User: How can a small helical binder cover a site where greasy side chains lie among charged ones, without stranding a charge away from water? The target is a DUF4440 domain-containing protein from Aquimarina, possibly just one domain of it.

The target sequence: MNAVDTIKELDHNWVQNYFNTDQKAFASYLHDDFTYTSNDYVFQKKEYLKHVALGKISVSAFDEEDIEITDFGYTALCKARVKNNTSKSDSQHKEFTLVWHFSGDEWKAIALYDNE

The starting 75-residue minibinder: SSEERMRELRRILERILDEAEPRLDERLAAEGLSSDERELAYIEAAARAYEELKALGPGATEEDIREIVRRLAAQ

Predicted structure:
Amino acid sequence: MNAVDTIKELDHNWVQNYFNTDQKAFASYLHDDFTYTSNDYVFQKKEYLKHVALGKISVSAFDEEDIEITDFGYTALCKARVKNNTSKSDSQHKEFTLVWHFSGDEWKAIALYDNE
Amino acid sequence: SSEERMRELRRILERILDEAEPRLDERLAAEGLSSDERELAYIEAAARAYEELKALGPGATEEDIREIVRRLAAQ
């Protein structure tokens, strides 16, 4: 399985752990030095996990067709974009970039940039 | 609104979890859990408490939340 297919599977499973409220499994995908960045927050791993647990930060599932993965060898970028509407006004969309790092043994998510 | 009430209830839950954290942390430390293990356990308890609060809905009371947290913190 190539890195692109591997990252798609990891992203899917990571998101499923969130929806199943399995916080231990959800956290296990994150690198110890994981950081979360949005317009409102910059968090290290533990604070990100607390905000997710209390519903202050949500995790979104994306269709595979809306996901672009770029593999740099030991780093891969998983980019996703949600377009929100059919109105005449500018579309509000949510996008994120999830950065995966390969240690030689496994991939861990090391950064999430959540552009809302 | 129901949405505004749920946000208020979440804030109440956060306060009650903060109140319970020192005793839970002390118990888990006595059980031999590391600092990281104790923090993850607290996060997991918080997540389960929020799921139970959502299941109760906007009619939930502060007493309901205290009972949820007391039970989960005792596990």
């Amino acid at each position: 399985m190539n890195a692109v297919d591997t990252i798609k599977e990891l992203d899917h499973n990571w998101v499923q752990n969130y929806f199943n409220t399995d916080q231990k499994a959800f956290a296990s995908y994150l690198h110890d030095d994981f950081t979360y960045t949005s317009n409102d927050y910059v968090f290290q791993k533990k604070e990100y996990l607390k905000h997710v647990a209390l519903g202050k930060i949500s995790v979104s599932a994306f269709d595979e067709e809306d996901i672009e993965i770029t593999d740099f060898g030991y780093t891969a970028l998983c980019k996703a974009r949600v377009k929100n509407n059919t109105s005449k006004s500018d579309s509000q969309h949510k996008e994120f970039t999830l950065v995966w790092h390969f240690s030689g043994d496994e991939w861990k998510a090391i950064a999430l940039y959540d552009n809302e | 609104s129901s949405e505004e009430r749920m946000r208020e209830l979440r804030r109440i839950l956060e306060r009650i979890l903060d109140e319970a954290e020192p005793r839970l942390d002390e118990r888990l430390a006595a059980e031999g859990l590391s600092s990281d293990e104790r923090e993850l356990a607290y996060i997991e308890a918080a997540a389960r408490a929020y799921e139970e609060l959502k299941a109760l809905g906007p009619g939930a009371t502060e007493e309901d939340i205290r009972e949820i947290v007391r039970r989960l913190a005792a596990q």

Reply: Every structure and outcome here is computed, with effects judged from a predicted interface and nothing measured. The binder starts with two helices against the target. From helix 1, Arg10 hydrogen-bonds to the backbone of target Leu54 and Gly55, while Glu14 touches Leu54 and pairs with Lys56. From helix 2, Asp36 pairs with target Lys46, and Glu39 with Lys46 and Lys50. Binder Ile43, Ala47, Tyr50 and Glu51 lie along a strip formed by target Thr21, Gln23, Leu49, Lys50, Ala53, Leu54 and Gly55. Each step mutates the binder and is compared with the running best, initially this design.

User: Would Y42F, in helix 2, strengthen how the binder grips the target?

Reply: Yes, it strengthens predicted binding and is carried forward. Tyr42 has no consistent target contact, whereas Phe42 rests against target Lys50. Losing the hydroxyl may let the ring settle along the lysine's hydrocarbon stem. The gain comes even though binder Glu39 loses its salt bridge to target Lys46.

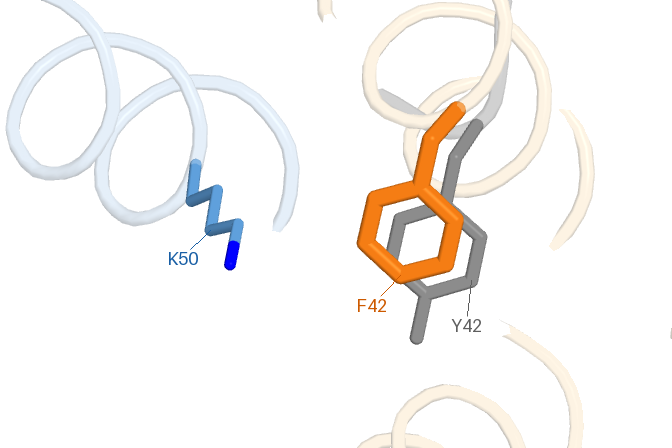
Y42F beside target Lys50, with the old side chain gray, the new one orange and target residues blue. Only one of the repeated predictions is pictured each time, with dashes for its possible hydrogen bonds; only those that persist from model to model count as bonds in the text.

User: Is complex formation favoured or disfavoured by E51F, further along helix 2?

Reply: Disfavoured in the model, so Glu51 stays. The glutamate only grazes target Thr21, while the ring lies against target Tyr18 and Thr21. Binder Glu39 regains its bridge to target Lys46, but Arg10 loses contact with target Lys56. The bulky ring may nudge the binder out of position.

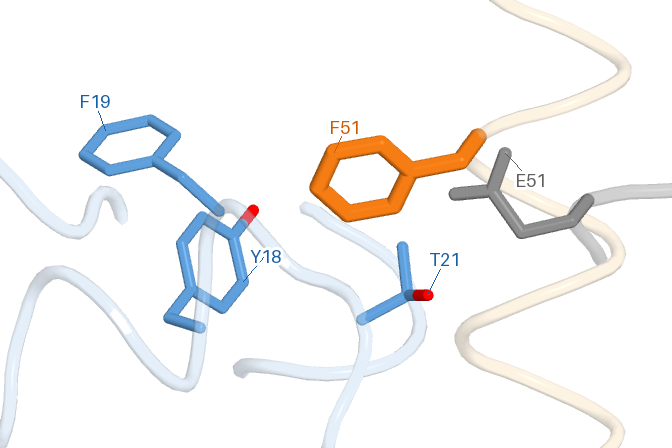
E51F with target Tyr18, Phe19 and Thr21.

User: Does R10D, in helix 1, reduce binding to the target?

Reply: Yes, predicted binding falls sharply, and the mutation is dropped. Arg10 hydrogen-bonds to the backbone of target Gly55 and leans on Lys56. The aspartate variant cannot be placed reliably, so its contacts are unknown. This version of the binder may depend on arginine's reach to that loop, though one substitution cannot establish a general need.

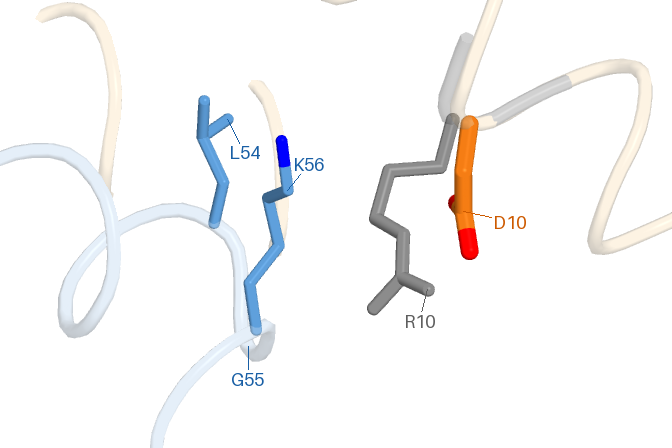
R10D overlaid on the earlier design's pose, with target Leu54, Gly55 and Lys56.

User: Would Y50I, in helix 2, tighten the grip?

Reply: No, the predicted grip is much weaker, and Tyr50 stays. The tyrosine covers target Leu54 and Gly55, where a helix gives way to a loop. With isoleucine, the model finds no trustworthy arrangement of the complex. A side chain that branches right beside the backbone may fit this spot poorly.

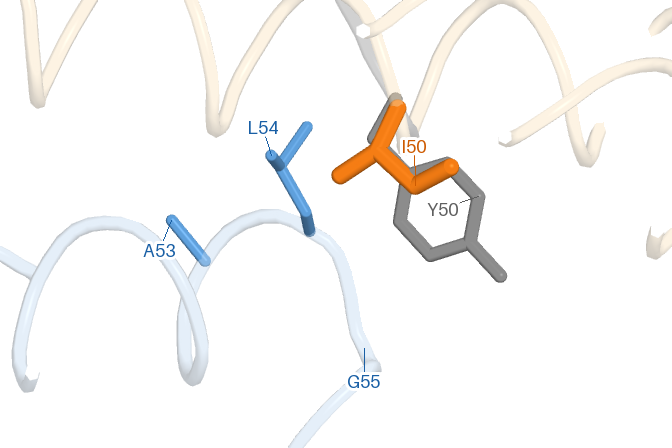
Y50I with target Ala53, Leu54 and Gly55.

User: Is complex formation favoured or disfavoured by E51V?

Reply: Neither; predicted formation is about the same, and the running best stands. Valine brushes target Thr21 just as glutamate does, and binder Glu39 recovers its bridge to target Lys46. Position 51 seems peripheral, indifferent to losing its charge but less tolerant of a large ring.

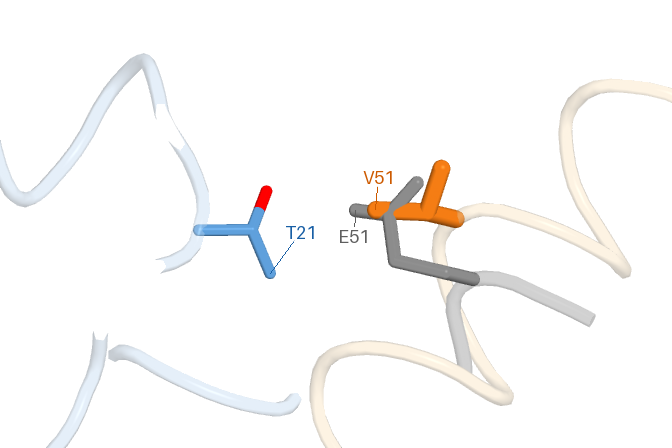
E51V beside target Thr21.

User: Does D36E, in helix 2, reduce binding?

Reply: No, it increases predicted binding and joins the running best. Asp36 by now has no stable target contact. Glu36 comes near target Asp32, a like charge that should not help, so its own contacts do not explain the gain. Binder Ile43 newly meets target Gln23, perhaps reflecting a small shift of the helix.

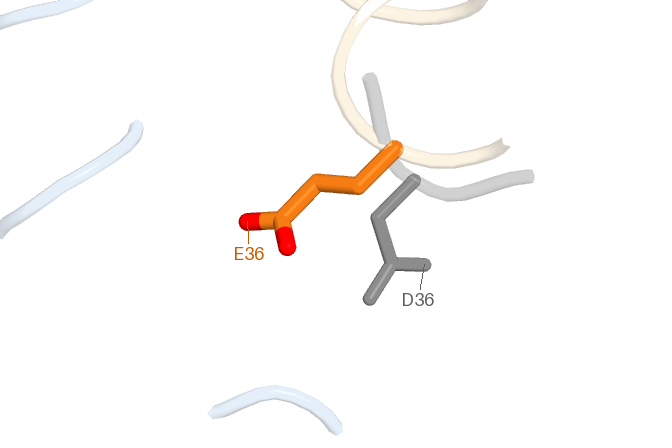
D36E, with no target residue near enough to be drawn.

User: With Glu36 in place, would Y50I strengthen the grip?

Reply: No, it greatly weakens the modelled grip and is discarded. Isoleucine keeps tyrosine's contact with target Leu54 but not with Gly55. Binder Arg10 also loses its hold on target Gly55 and Lys56, and binder Leu13 comes away from target Leu54. A poor fit at position 50 may therefore disturb the neighbouring helix too.

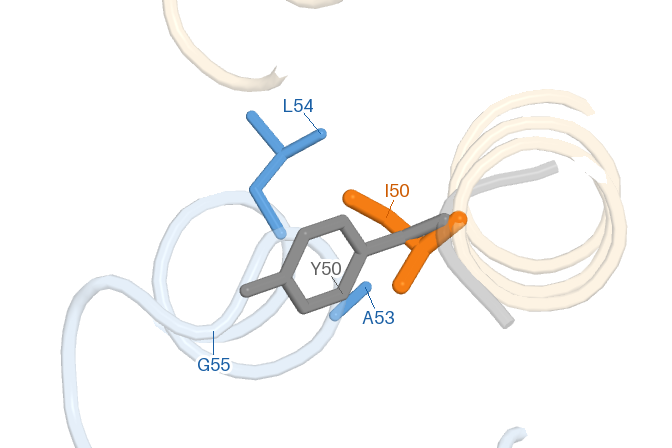
Y50I in the Glu36 design, with target Ala53, Leu54 and Gly55.

User: Is complex formation favoured or disfavoured by R10G?

Reply: Neither, by the prediction, so Arg10 remains. Glycine gives up the hydrogen bonds to the backbone of target Leu54 and Gly55 and the contact with Lys56. Meanwhile binder Glu14 settles against target Lys50 and forms a salt bridge with it, although it also nears target Glu47. That pairing may compensate, leaving the arginine dispensable here.

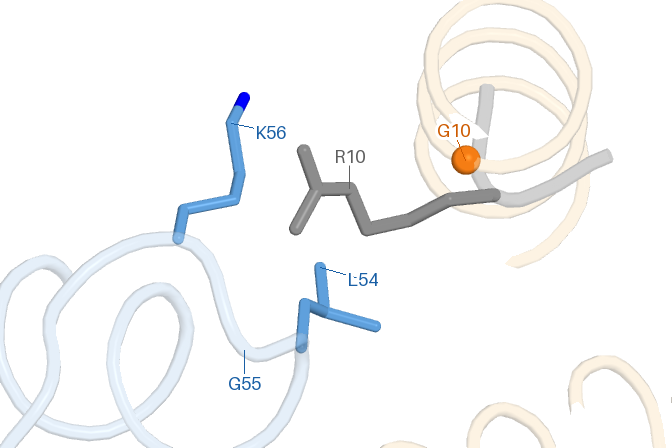
R10G with target Leu54, Gly55 and Lys56.

User: Does I43D, in the middle of helix 2, reduce binding?

Reply: Yes, predicted binding drops steeply, and Ile43 is kept. The isoleucine sits against target Gln23 and Leu49, whereas the aspartate variant has no dependable placement. The likely cost is replacing a hydrophobic contact with a carboxylate that must shed water to lie beside a leucine.

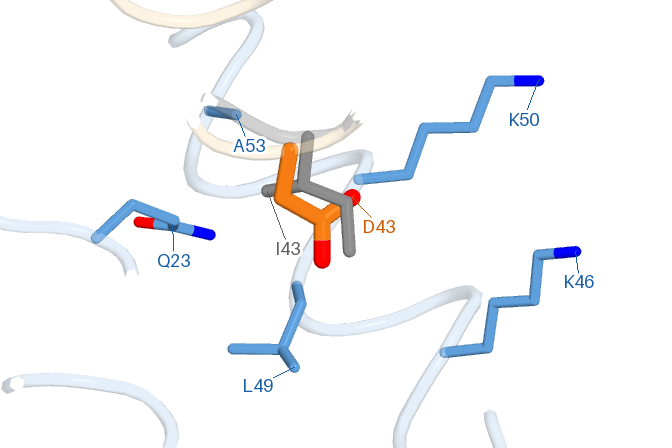
I43D with target Gln23, Lys46, Leu49, Lys50 and Ala53.

User: Would L40V, a turn earlier in that helix, strengthen the grip?

Reply: Yes, the computed grip improves, and Val40 is carried forward. Leu40 only skims target Lys24, Ala27 and Leu49. Valine makes a firmer contact with Lys24, and binder Ile43 now reaches target Lys50. The shorter side chain may let the helix seat more closely.

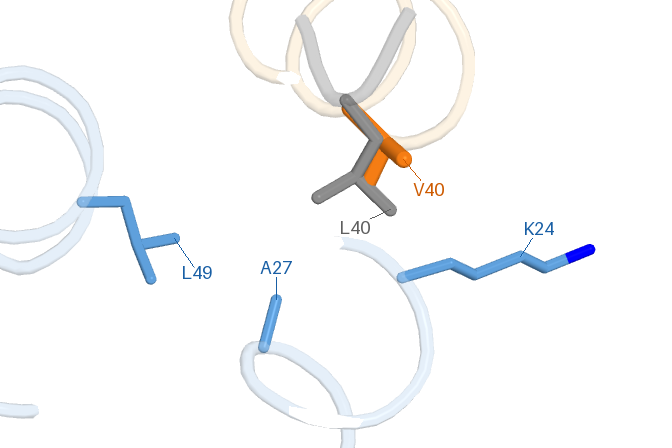
L40V with target Lys24, Ala27 and Leu49.

User: Is complex formation favoured or disfavoured by L17N, in helix 1?

Reply: Strongly disfavoured in the prediction, so Leu17 stays. It touches target Leu54 only lightly, yet the asparagine variant yields no reliable complex. So light a contact hardly explains the loss. Leucine may also support the binder's own helices, a job for which a small polar amide is ill suited.

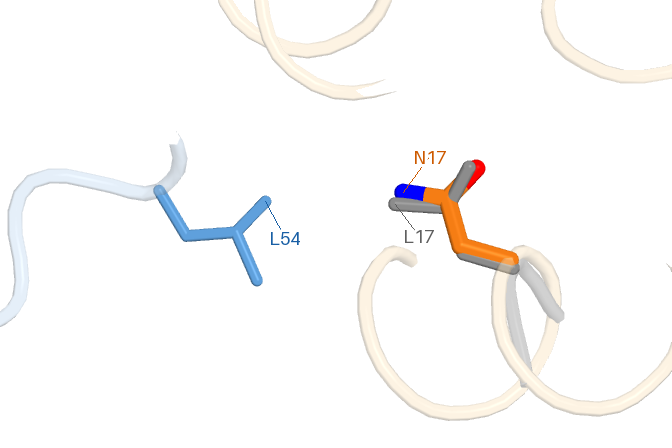
L17N overlaid on the earlier design's pose, beside target Leu54.

User: Does R11E, also in helix 1, reduce binding?

Reply: No, it increases predicted binding and enters the running best. Arg11 has no lasting target contact, while Glu11 forms a salt bridge with Lys56 in the target's loop. Binder Glu14 also gains a bridge to target Lys50. Reversing the charge plausibly suits this lysine-rich surface.

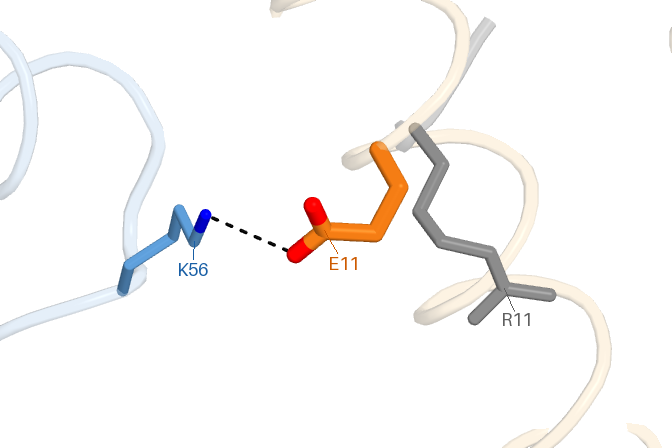
R11E beside target Lys56.

User: Would E39M, in helix 2, strengthen the grip?

Reply: Yes, modelled binding strengthens, and Met39 is kept. Glu39 at this point rests on target Lys46 without a salt bridge. Methionine spreads across target Lys45, Lys46 and Leu49, probably because a flexible nonpolar chain suits both the leucine and the lysine stems. Binder Arg10 and Glu21 gain contacts with target Leu54 and Lys46 respectively, while binder Ala47 leaves target Ala53.

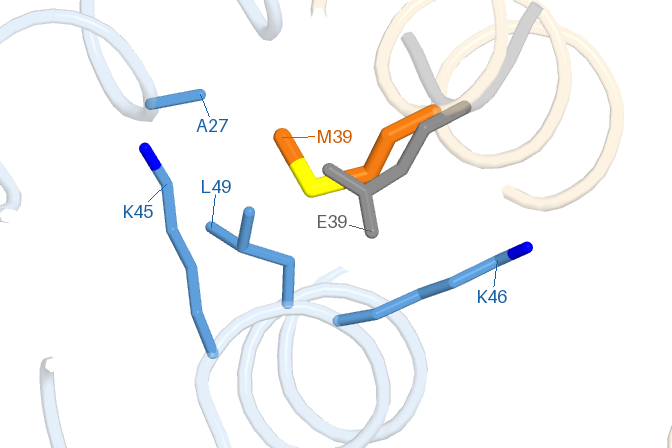
E39M with target Ala27, Lys45, Lys46 and Leu49.

User: Is complex formation favoured or disfavoured by Y50N?

Reply: Neither; the prediction hardly moves, and Tyr50 remains. Asparagine keeps the contact with target Leu54 and adds a hydrogen bond to its backbone. Binder Ala47 returns to target Ala53, while Arg10 lets go of target Leu54, Gly55 and Lys56. A ring is thus not essential in this design. The amide may compensate with a bond that isoleucine's side chain cannot make, though the isoleucine results come from earlier designs.

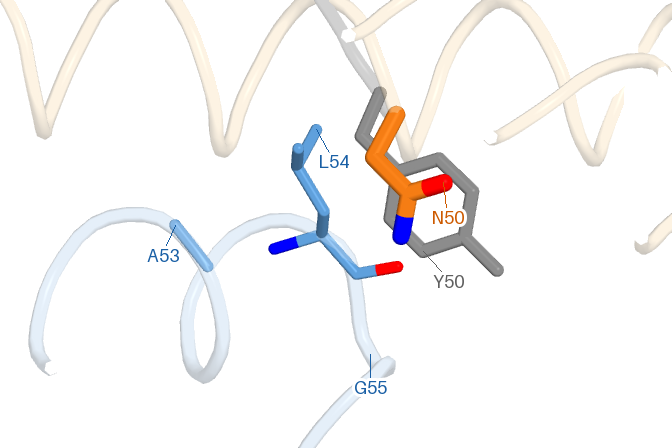
Y50N with target Ala53, Leu54 and Gly55.

User: Does R10D reduce binding in the current running best?

Reply: No, predicted binding holds, though the mutation is not adopted. Arginine's contact with target Leu54 and hydrogen bond to Gly55 disappear, and aspartate merely grazes Lys56. Binder Tyr50 picks up target Gly55. The mutation that was so costly earlier is now tolerated, perhaps because the intervening changes give the interface other supports.

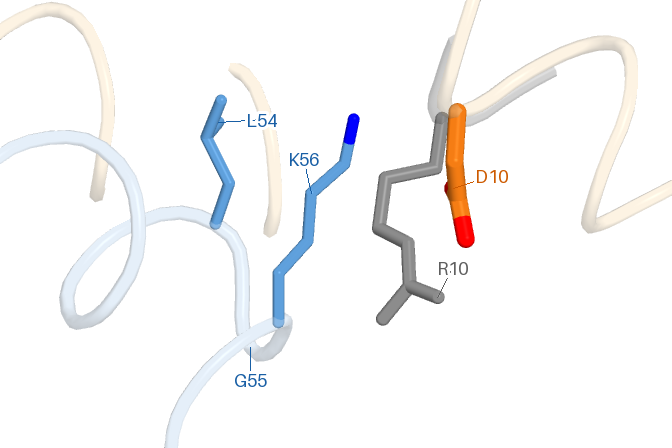
R10D in the Met39 design, with target Leu54, Gly55 and Lys56.

User: Would A41V, in helix 2, strengthen the grip?

Reply: No, computed binding stays roughly where it was, and Ala41 is retained. Neither residue makes a consistent contact with the target, so the extra hydrophobic bulk apparently has nothing there to cover.

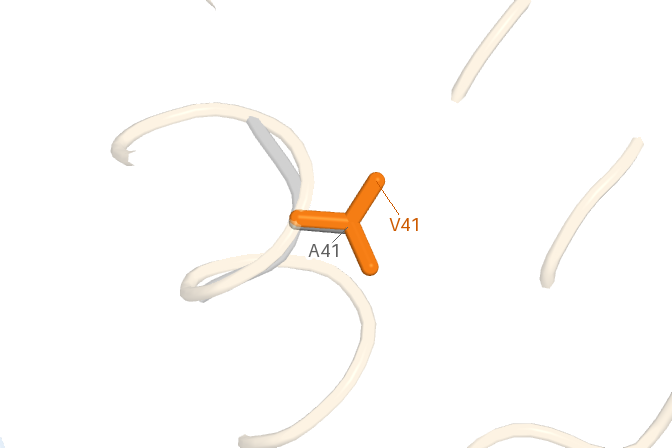
A41V, with no target residue close enough to be shown.

User: Is complex formation favoured or disfavoured by D18Y, in helix 1?

Reply: Heavily disfavoured in the model, so Asp18 stays. The aspartate forms a salt bridge with target Lys50. Tyrosine instead lies against that lysine and hydrogen-bonds to target Glu47, while binder Glu21 loses contact with target Lys46. The new contacts seem a poor exchange for the charge pair, and the ring's bulk may add to the cost.

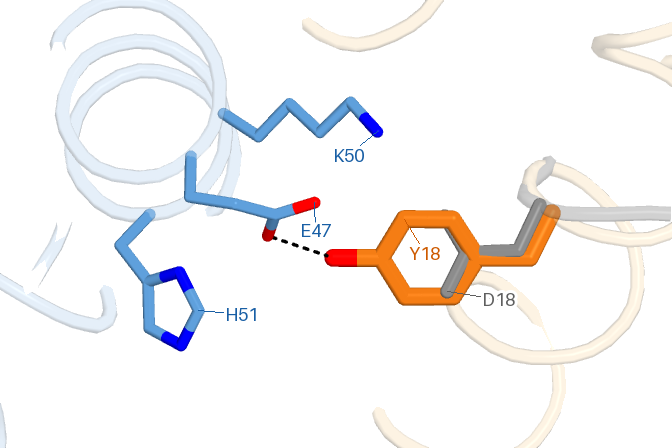
D18Y with target Glu47, Lys50 and His51.

User: Which design comes out best overall?

Reply: The one carrying R11E/D36E/E39M/L40V/Y42F. It is predicted to bind far better than the start, and its interface is modelled with confidence.

Its sequence: SSEERMRELREILERILDEAEPRLDERLAAEGLSSEERMVAFIEAAARAYEELKALGPGATEEDIREIVRRLAAQ

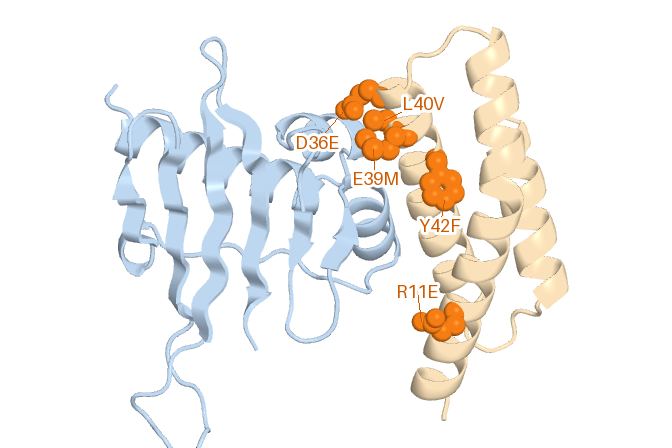
The final complex, with the target pale blue, the binder pale orange and side chains that differ from the start as orange spheres.

User: What does this target want from a binder?

Reply: The predictions favour nonpolar contact along the target's helical surface, with acids placed to meet its lysines. On binder helix 2, that means flexible Met39 across target Lys45, Lys46 and Leu49, compact Val40 at Lys24, Phe42 along Lys46 and Lys50, and hydrophobic Ile43 against Gln23, Leu49 and Lys50. Binder Leu13, Leu17 and Tyr50 gather around target Leu54, with asparagine an acceptable alternative at 50.

On binder helix 1, the favoured pattern is acidic: Glu11 pairs with target Lys56, Glu14 with Lys50 and Lys56, Asp18 with Lys50, and Glu21 with Lys46. Of these, only positions 11 and 18 are probed directly. Binder Glu36 bridges to target Lys45 in the final model, despite lying near Asp32. Binder Arg10 reaches the target's loop but becomes replaceable as the interface improves.

The predictions argue against aspartate at binder position 43, asparagine at 17, isoleucine at 50, and bulky rings at 18 or 51. They also favour judging each mutation in its current surroundings, since added contacts need not help and a change that is costly in one design can be tolerated in another.